The starting design is a nanobody modelled against a putative restriction endonuclease domain-containing protein from Bryobacterales, possibly a single domain of it. Numbering runs sequentially along each chain, without an antibody scheme.

Nanobody: QVQLVETGGGLVQPGGSLKLSCAASGSSVRFGYYGWYRQAPGKQRELVATMLGSLPLISEDSVKGRFTISRDNAKNTVYLQMNSLKPEDTAVYYCNALRFRRGLYNYWGQGTQVTVSS

Target: MDASDPDQYLRGAPELVIEVKSPSNTRRQLQELAALCLANGALEFWIVDPDASNVSVVRAEGSAVVYASGSCIPLAPFRGGELAVDEIFG

Predicted structure:
């Protein structure tokens, strides 16, 4: 996956994959990529939606949670603590 | 208007260290996504490390444990600390910012050359 295209994707650590939603990727493509990443060792797959200003967090155990402005994403499997959504969209 | 200026590149022997700086203006490094990419001659540009808000991420196994991304909010600067440098780390290193406020905005610096050679 090519991370040089600013309209498509952002990559994180192997345990955390972050993708930016854009007109060039479909909901189906993002769901398929999430399943692949989570099956291959990722703990979480995040979809950053610039238009809606939220982050969808898909977890390896199958849950999916949407975090919007004013809320915080738990980072328990990573550094611990939390990341405020407004740090992303602020 | 956002501008990104990279510094800290240079010539270093294998095993050495460098610290790259990306000084931002017109946008706070507290927010959005700041990243380091590199491009070696004849190769595709590749993502090395990113900082999403306060969350640092390393994206390449070949640099894991050797490179660290960090930031200094007071200086509005993102850093890439590179240790145990190898000849294959030779590349132009670019700072990139993605801002998600009122849409998606992408900004690139001019790049700084890192050469690892005996």
């Amino acid at each position: 996956m090519d991370a040089s295209d600013p309209d498509q994707y952002l990559r994180g650590a192997p345990e955390l994959v972050i993708e930016v939603k854009s007109p060039s990727n479909t909901r189906r493509q993002l769901q398929e990529l999430a399943a692949l990443c989570l099956a291959n060792g990722a703990l979480e797959f995040w979809i950053v939606d610039p238009d809606a200003s939220n982050v969808s967090v898909v977890r390896a155990e199958g849950s999916a949670v949407v975090y919007a402005s004013g809320s915080c994403i738990p980072l328990a499997p990573f550094r611990g603590g939390e990341l405020a959504v407004d740090e992303i969209f602020g | 208007q956002v501008q990104l200026v990279e510094t800290g590149g240079g010539l270093v022997q294998p095993g050495g260290s460098l610290k790259l700086s990306c000084a931002a203006s017109g946008s706070s490094v507290r927010f959005g996504y700041y990243g380091w990419y590199r491009q070696a001659p004849g190769k595709q540009r590749e993502l090395v490390a990113t900082m999403l808000g306060s969350l640092p991420l390393i994206s390449e196994d070949s640099v894991k444990g050797r490179f660290t991304i960090s930031r200094d909010n007071a200086k509005n600067t993102v850093y890439l600390q590179m240790n145990s440098l190898k000849p294959e780390d030779t590349a132009v290193y670019y700072c990139n910012a993605l801002r998600f406020r009122r849409g998606l905005y992408n900004y690139w610096g001019q790049g700084t050359q890192v050469t690892v050679s005996s």

The nanobody rests its three binding loops on a largely hydrophobic surface. In CDR2, L52, L55 and L57 together cover target I18, W46, L75, L83 and I88, while S54 hydrogen-bonds to target R79 and E87. In CDR1, the G32 backbone pairs with that of target E87 and I88. In CDR3, F100 and L104 lie around target V20 and P50.

Nothing here is measured in a laboratory: the structures are computed, and each effect is judged from the modelled interface. Every candidate is built from, and compared with, the best design so far, called the parent.

Problem: What does G32L/L52Y, in CDR1 and CDR2, do to the starting design?

Solution: It is predicted to be strongly deleterious. In the parent, G32 makes backbone hydrogen bonds with target E87 and I88, and L52 nestles against target W46, L83 and I88. The candidate has no reliable placement. Either larger side chain could crowd this close approach, but their effects cannot be separated.

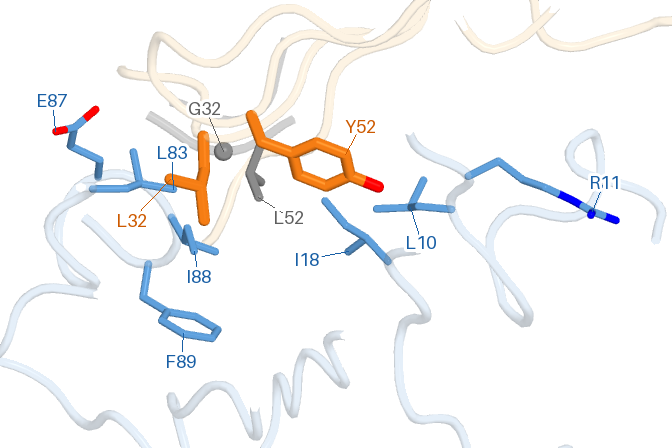
G32L/L52Y is laid onto the parent's pose, with old side chains gray, new ones orange, and target residues, including L83, E87 and I88, blue. The close-ups each come from a single predicted structure, whose polar contacts are dashed; the text follows the consensus of the predictions, so the two can differ.

Problem: How does S59Q/F100W, in CDR2 and CDR3, fare?

Solution: This is a large predicted loss. Binder S59 has no stable partner, whereas F100 sits among target V20, V48, P50, I88 and F89. Tryptophan may be too bulky for that patch, although the model cannot place the candidate with confidence and the glutamine may also contribute.

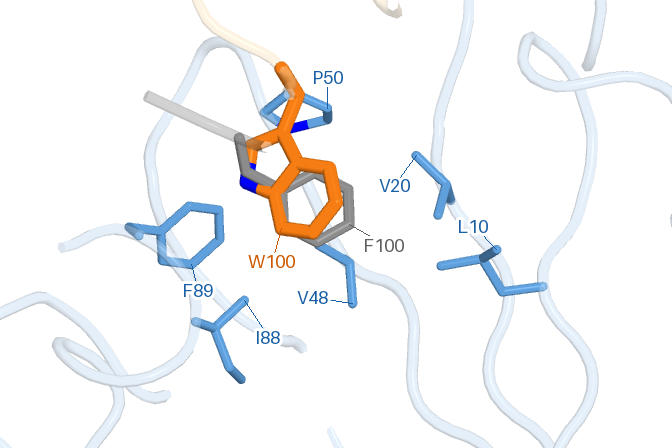
F100W is overlaid on the parent's pose beside target V20, V48, P50 and F89.

Problem: What follows from S54V/L57A/N106L, spanning CDR2 and CDR3?

Solution: By the model, the candidate is far less likely to bind, and its position becomes uncertain. Valine lacks the hydroxyl that S54 offers target R79 and E87, and alanine shortens the side chain reaching target I18. Binder N106 has no consistent contact. Lost hydrogen bonding and lost packing are both plausible causes.

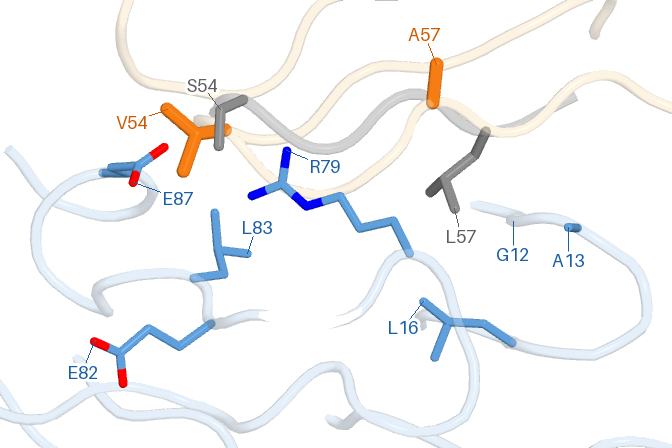
S54V/L57A appears on the parent's pose with target A13, L16, R79 and E87.

Problem: What happens with L52Y/L57F/S59T, all within CDR2?

Solution: The set is predicted to be severely damaging, with no dependable arrangement on the target. Aromatic rings replace leucines that lie against target I18, W46, L83 and I88, while threonine adds a branch at an unengaged position. Both candidates carrying L52Y fare badly, which suggests limited room there without isolating it.

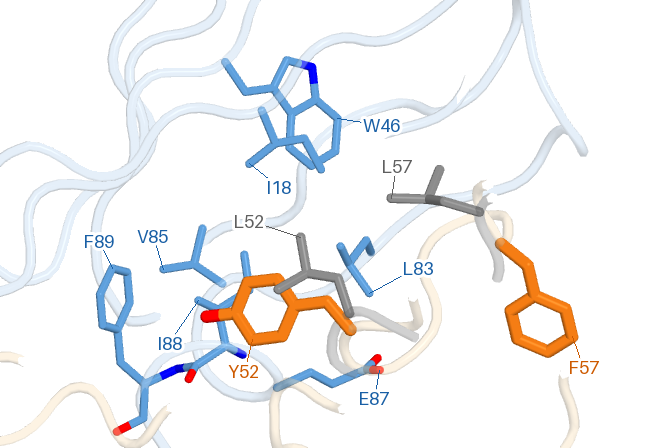
L52Y/L57F is superimposed on the parent's pose near target I18, W46, L83 and I88.

Problem: What is the effect of Y33K/L55T/G103A, one substitution in each loop?

Solution: It is a predicted loss. Binder L55 covers target W46, L75 and L83, but the smaller, more polar threonine keeps only target L75. The new K33 just brushes target L10, and A103 grazes target P50 and D51. The nanobody shifts, parting S54 from target R79 and L57 from target I18. A loosened CDR2 may account for the result.

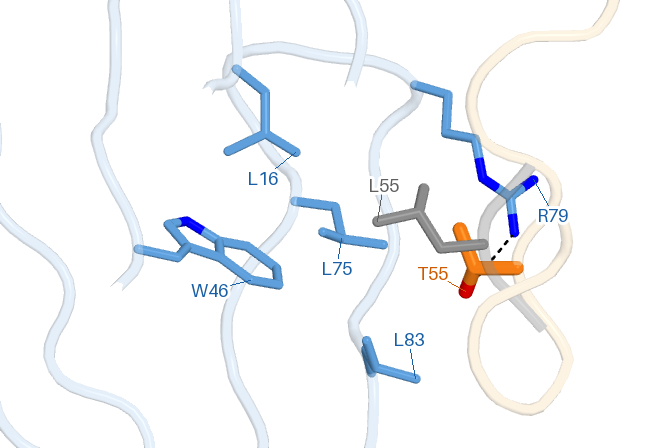
L55T is shown with target W46, L75, R79 and L83.

Problem: How does G32N/Y33R/R99L, in CDR1 and CDR3, compare with the parent?

Solution: It is predicted to be highly deleterious, and no convincing complex emerges. Asparagine adds a side chain where G32 approaches the backbone of target E87 and I88. Arginine puts charge at the previously unengaged position 33, and leucine cannot reproduce the hydrogen bond from R99 to the backbone of target G90. Any of these could matter.

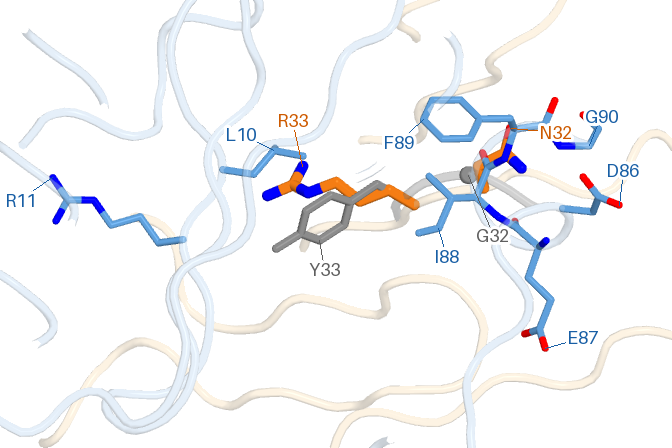
G32N/Y33R is laid onto the parent's pose beside target L10, R11, E87 and I88.

Problem: What does G53N, in CDR2, do on its own?

Solution: It brings a large predicted loss. Binder G53 only skims target E87, so its contacts do not explain why the model can no longer settle on a pose. Glycine fits tight spaces and permits unusual backbone angles, and the loop may need that to present its neighbours L52 and S54.

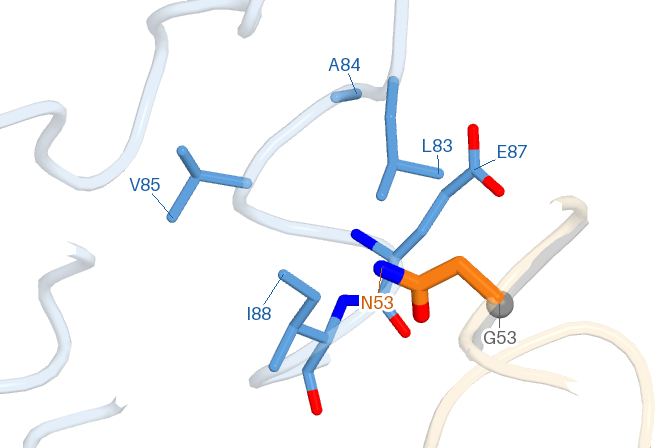
G53N is overlaid on the parent's pose near target L83, E87 and I88.

Problem: What comes of Y33M/L55I/L98M, spread across the three loops?

Solution: The combination is predicted to be neutral, and the starting design remains the parent. The nanobody shifts so that M33, L47, T50 and L57 meet target L10, while M98 lightly touches target Q8 and V20. However, I55 keeps only target L83 from the leucine's partners, and S54 lets go of target R79. The new packing appears to offset what CDR2 gives up.

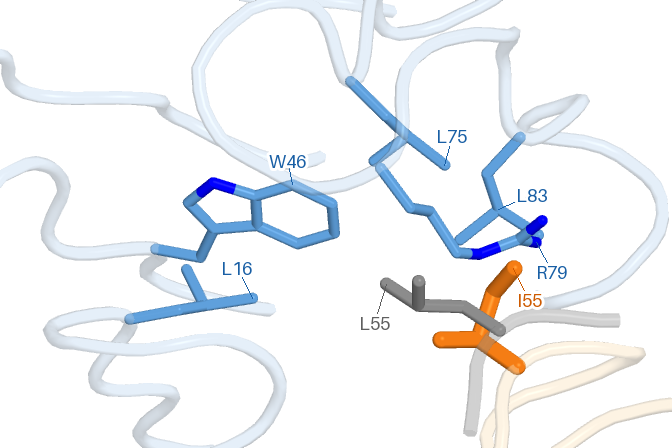
L55I is shown among target W46, L75, R79 and L83.

Problem: How does the single CDR2 substitution S59Y turn out?

Solution: It is predicted to be very damaging. Serine has no persistent target contact to lose here, yet with tyrosine the binding position is unresolved. One inference is that a large ring does not fit beside the nearby target loop carrying R11 and G12.

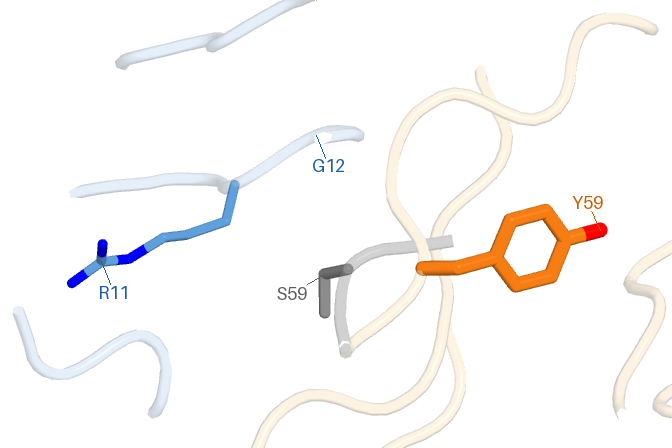
S59Y appears on the parent's pose next to target R11 and G12.

Problem: How does the single CDR3 substitution L104Q turn out?

Solution: It is predicted to be beneficial, and this candidate becomes the parent. Leucine presses on target V20 and P50, whereas the polar glutamine only grazes them and target K21. The nanobody repositions: L57 moves from target I18 to A13, and S59 gains a hydrogen bond to the backbone of target G12. The benefit may come from this reseating of CDR2, since packing at position 104 itself decreases.

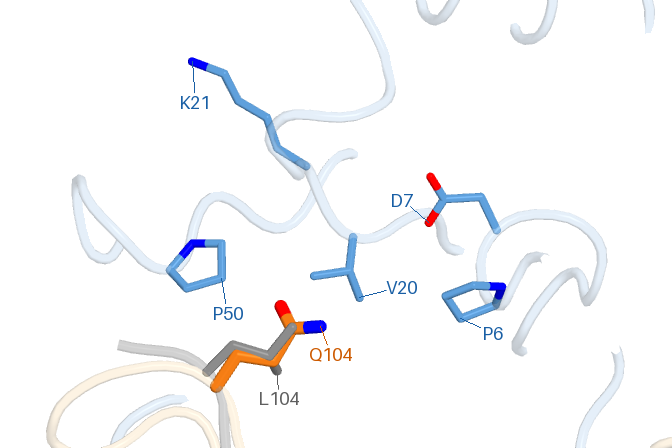
L104Q is shown with target V20, K21 and P50.

Problem: What does F100L/N106D, in CDR3, do to this parent?

Solution: The model finds it much less likely to bind and offers no trustworthy pose. Leucine has less surface than F100 to spread over target V20, V48, P50, I88 and F89. Binder N106 lies at the edge of contact with target D2, so aspartate could introduce charge repulsion. This pair alone cannot distinguish those explanations.

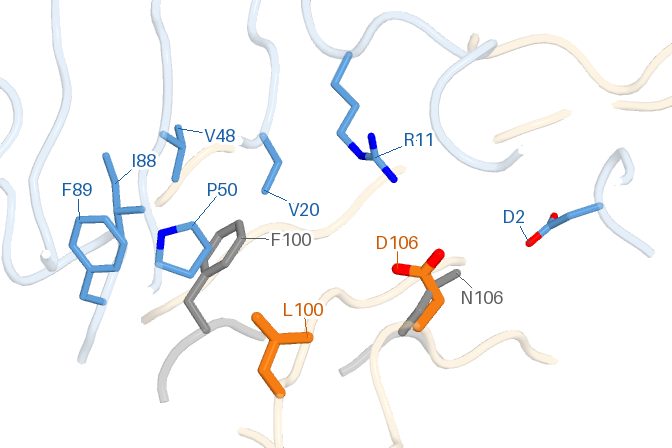
F100L/N106D is superimposed on the parent's pose with target D2, V20, P50 and F89.

Problem: What results from L55P/F100P, in CDR2 and CDR3?

Solution: The predicted loss is large, and the complex is left undefined. Binder L55 leans on target W46, L75, R79 and L83, and F100 covers the patch around target V20 and F89. Proline has less reach and restricts the backbone, so it could disturb packing or shape in either loop.

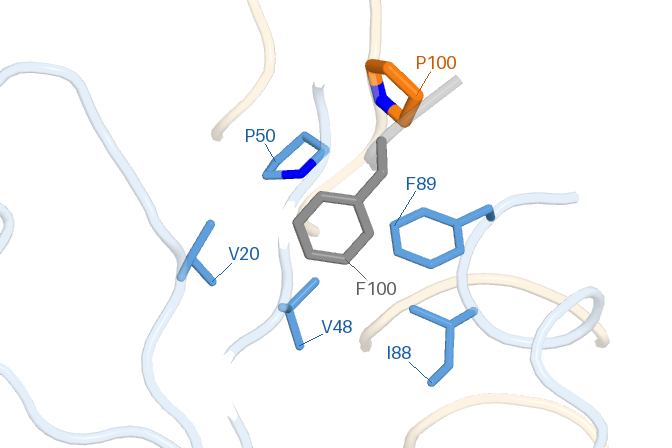
F100P is laid onto the parent's pose near target V20, V48, P50 and F89.

Problem: Where does the CDR3 pair L98E/F100L lead?

Solution: It is predicted to be advantageous, and both substitutions are carried forward. Binder L98 hardly reaches target R11 and V20, but glutamate forms a salt bridge with that arginine. L100 keeps a smaller footprint, on target V20 and F89. Elsewhere, L52 gains target I18, W108 meets target P6, and R101 bonds to the backbone of target G90. In CDR1, F31 leaves target E87 and G90, and G32 loses its bond to target E87.

The charge pair is an attractive explanation, though it is not tested alone. Leucine is evidently acceptable at position 100 in this setting, which casts suspicion on N106D in the earlier pairing.

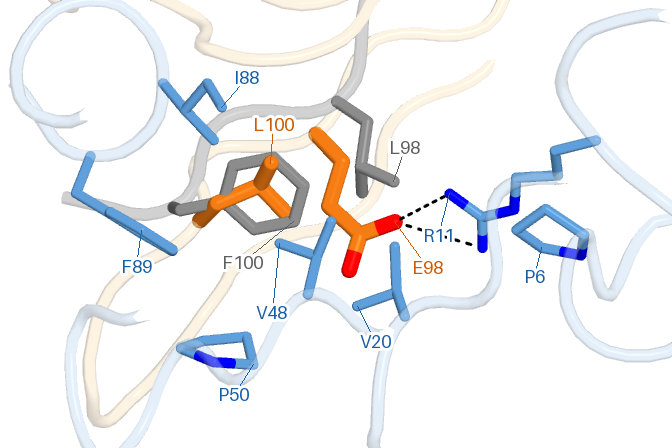
L98E/F100L is shown with target R11, V20 and F89.

Problem: What changes with Y33F/L52I/Q104E, one substitution per loop?

Solution: These are predicted to be tolerated, with no clear gain, so the parent stays. F33 lies against target R11 as tyrosine does, and I52 preserves packing with target I18, W46 and I88. E104 gives up target P50, L55 loses target W46 and L83, and W108 leaves target P6. The conservative swaps seem to preserve enough of the interface to absorb these losses.

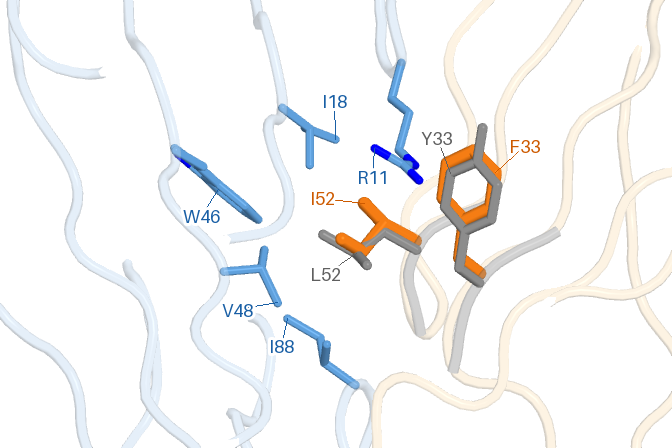
Y33F/L52I is shown beside target R11, I18, W46 and I88.

Problem: How does S54I/R101L, in CDR2 and CDR3, perform?

Solution: It is predicted to be strongly deleterious, and the model cannot seat it reliably. In the parent, S54 hydrogen-bonds to target R79 and E87, and R101 to the backbone of target G90. Neither new side chain can make such bonds. Together with the S54V candidate, this suggests that position 54 prefers a small polar residue, though neither candidate isolates it.

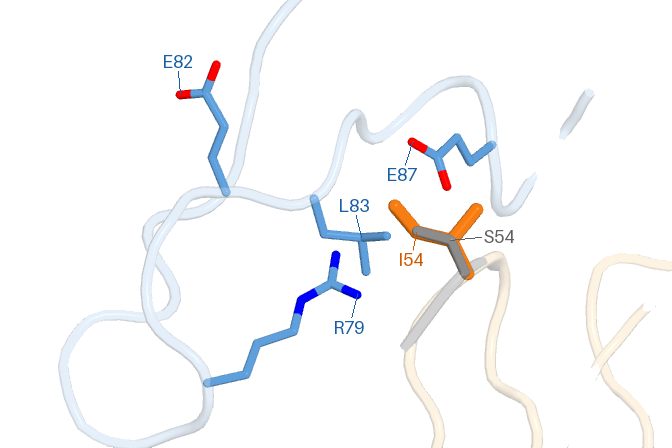
S54I is overlaid on the parent's pose with target R79, E82, L83 and E87.

Problem: What is the outcome of L55D/L100F/N106Y, across CDR2 and CDR3?

Solution: It is a heavy predicted loss, with no credible binding geometry. Aspartate brings charge to where L55 meets the hydrophobic target residues W46, L75 and L83, which is probably costly. Binder N106, now against target P6, becomes much bulkier. Phenylalanine at position 100, facing target V20 and F89, serves in earlier parents, but its fit in this one is unknown.

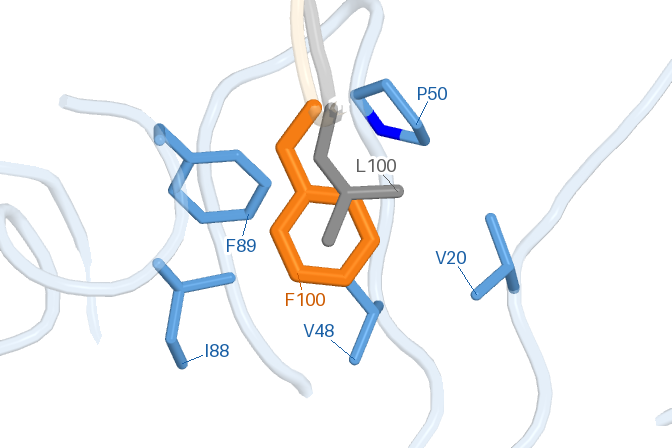
L100F appears on the parent's pose among target V20, V48, I88 and F89.

Problem: What effect does L52I/R102G have in CDR2 and CDR3?

Solution: It is predicted to be neutral and is not carried forward. I52 again holds target I18, W46 and I88. The bond from R102 to the backbone of target D51 gives way to a backbone bond between G102 and target P50. Binder Y33 gains a hydrogen bond to target G12 and Q104 meets target V20, while L55 loses target W46 and L83 and L57 loses target G12. These exchanges apparently balance.

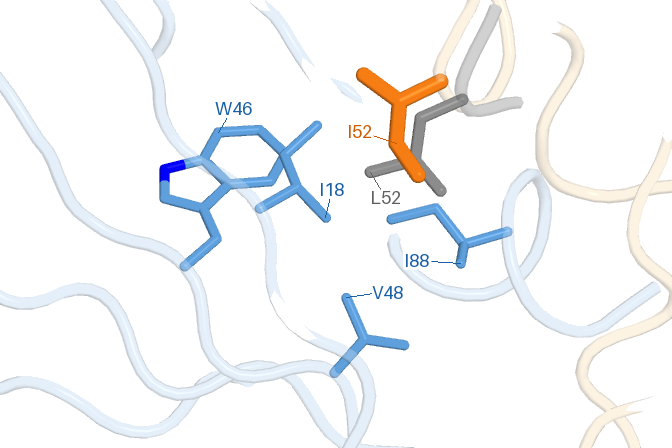
L52I is shown with target I18, W46, V48 and I88.

Problem: What does F31P/Y33I/L52I, in CDR1 and CDR2, produce?

Solution: It gives a predicted gain and becomes the parent. Neither F31 nor P31 steadily engages the target. Y33 rests on target R11, whereas I33 only brushes target R11, I18 and V20, and I52 retains target I18, W46 and I88. Binder Q104 gains target V20, but L55 loses target W46 and L83, and R101 its bond to target G90.

The contacts do not readily explain the gain. Because the other L52I candidates are predicted to be neutral, a change in CDR1 shape or stiffness is plausible, but no single substitution can be credited.

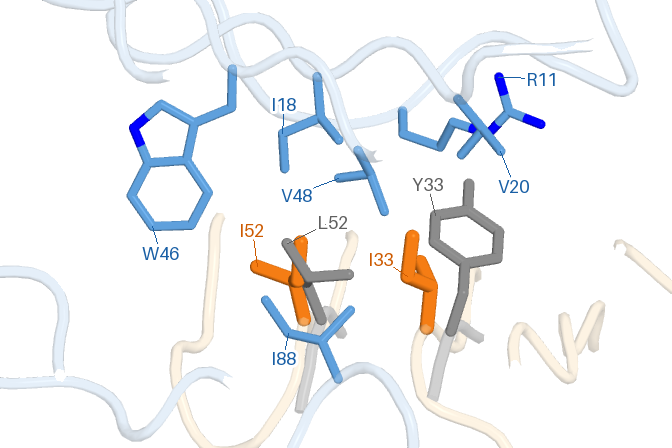
Y33I/L52I is shown near target R11, I18, V20, W46 and I88.

The best design overall carries F31P/Y33I/L52I/L98E/F100L/L104Q. By the model, it is far more likely to bind than the starting design, and its interface is predicted with confidence.

Final nanobody: QVQLVETGGGLVQPGGSLKLSCAASGSSVRPGIYGWYRQAPGKQRELVATMIGSLPLISEDSVKGRFTISRDNAKNTVYLQMNSLKPEDTAVYYCNAERLRRGQYNYWGQGTQVTVSS

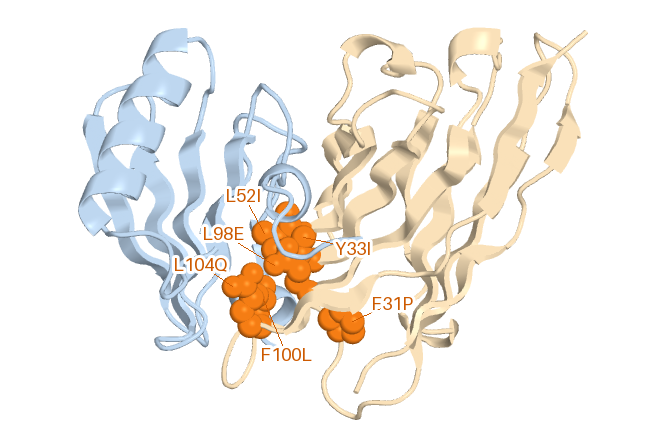
The whole final complex has the target in pale blue and the binder in pale orange, with side chains that differ from the start as orange spheres.

Against this target, the predictions favor medium-sized aliphatic side chains bordered by well-placed polar groups. Binder position 52 suits leucine or isoleucine against target I18, W46 and I88. L100 covers target V20 and F89, L55 rests on target L75 and R79, and L57 lies along target G12, A13 and L16. At binder position 104, beside target V20, glutamine is preferred to leucine.

The target loop from L10 to A13 provides a polar foothold. Binder E98 pairs with target R11, which also lies against framework L47. Framework Y37 hydrogen-bonds to the backbone of target L10, and binder T50 and S59 to that of target G12. Elsewhere, binder S54 bonds to target E87.

The predictions argue most directly for keeping binder G53 and avoiding tyrosine at position 59. Less certainly, because the substitutions come in combinations, they disfavor larger residues at binder position 32, tyrosine at 52, branched hydrophobic residues at 54, polar residues or proline at 55, tryptophan or proline at 100, and aspartate at 106.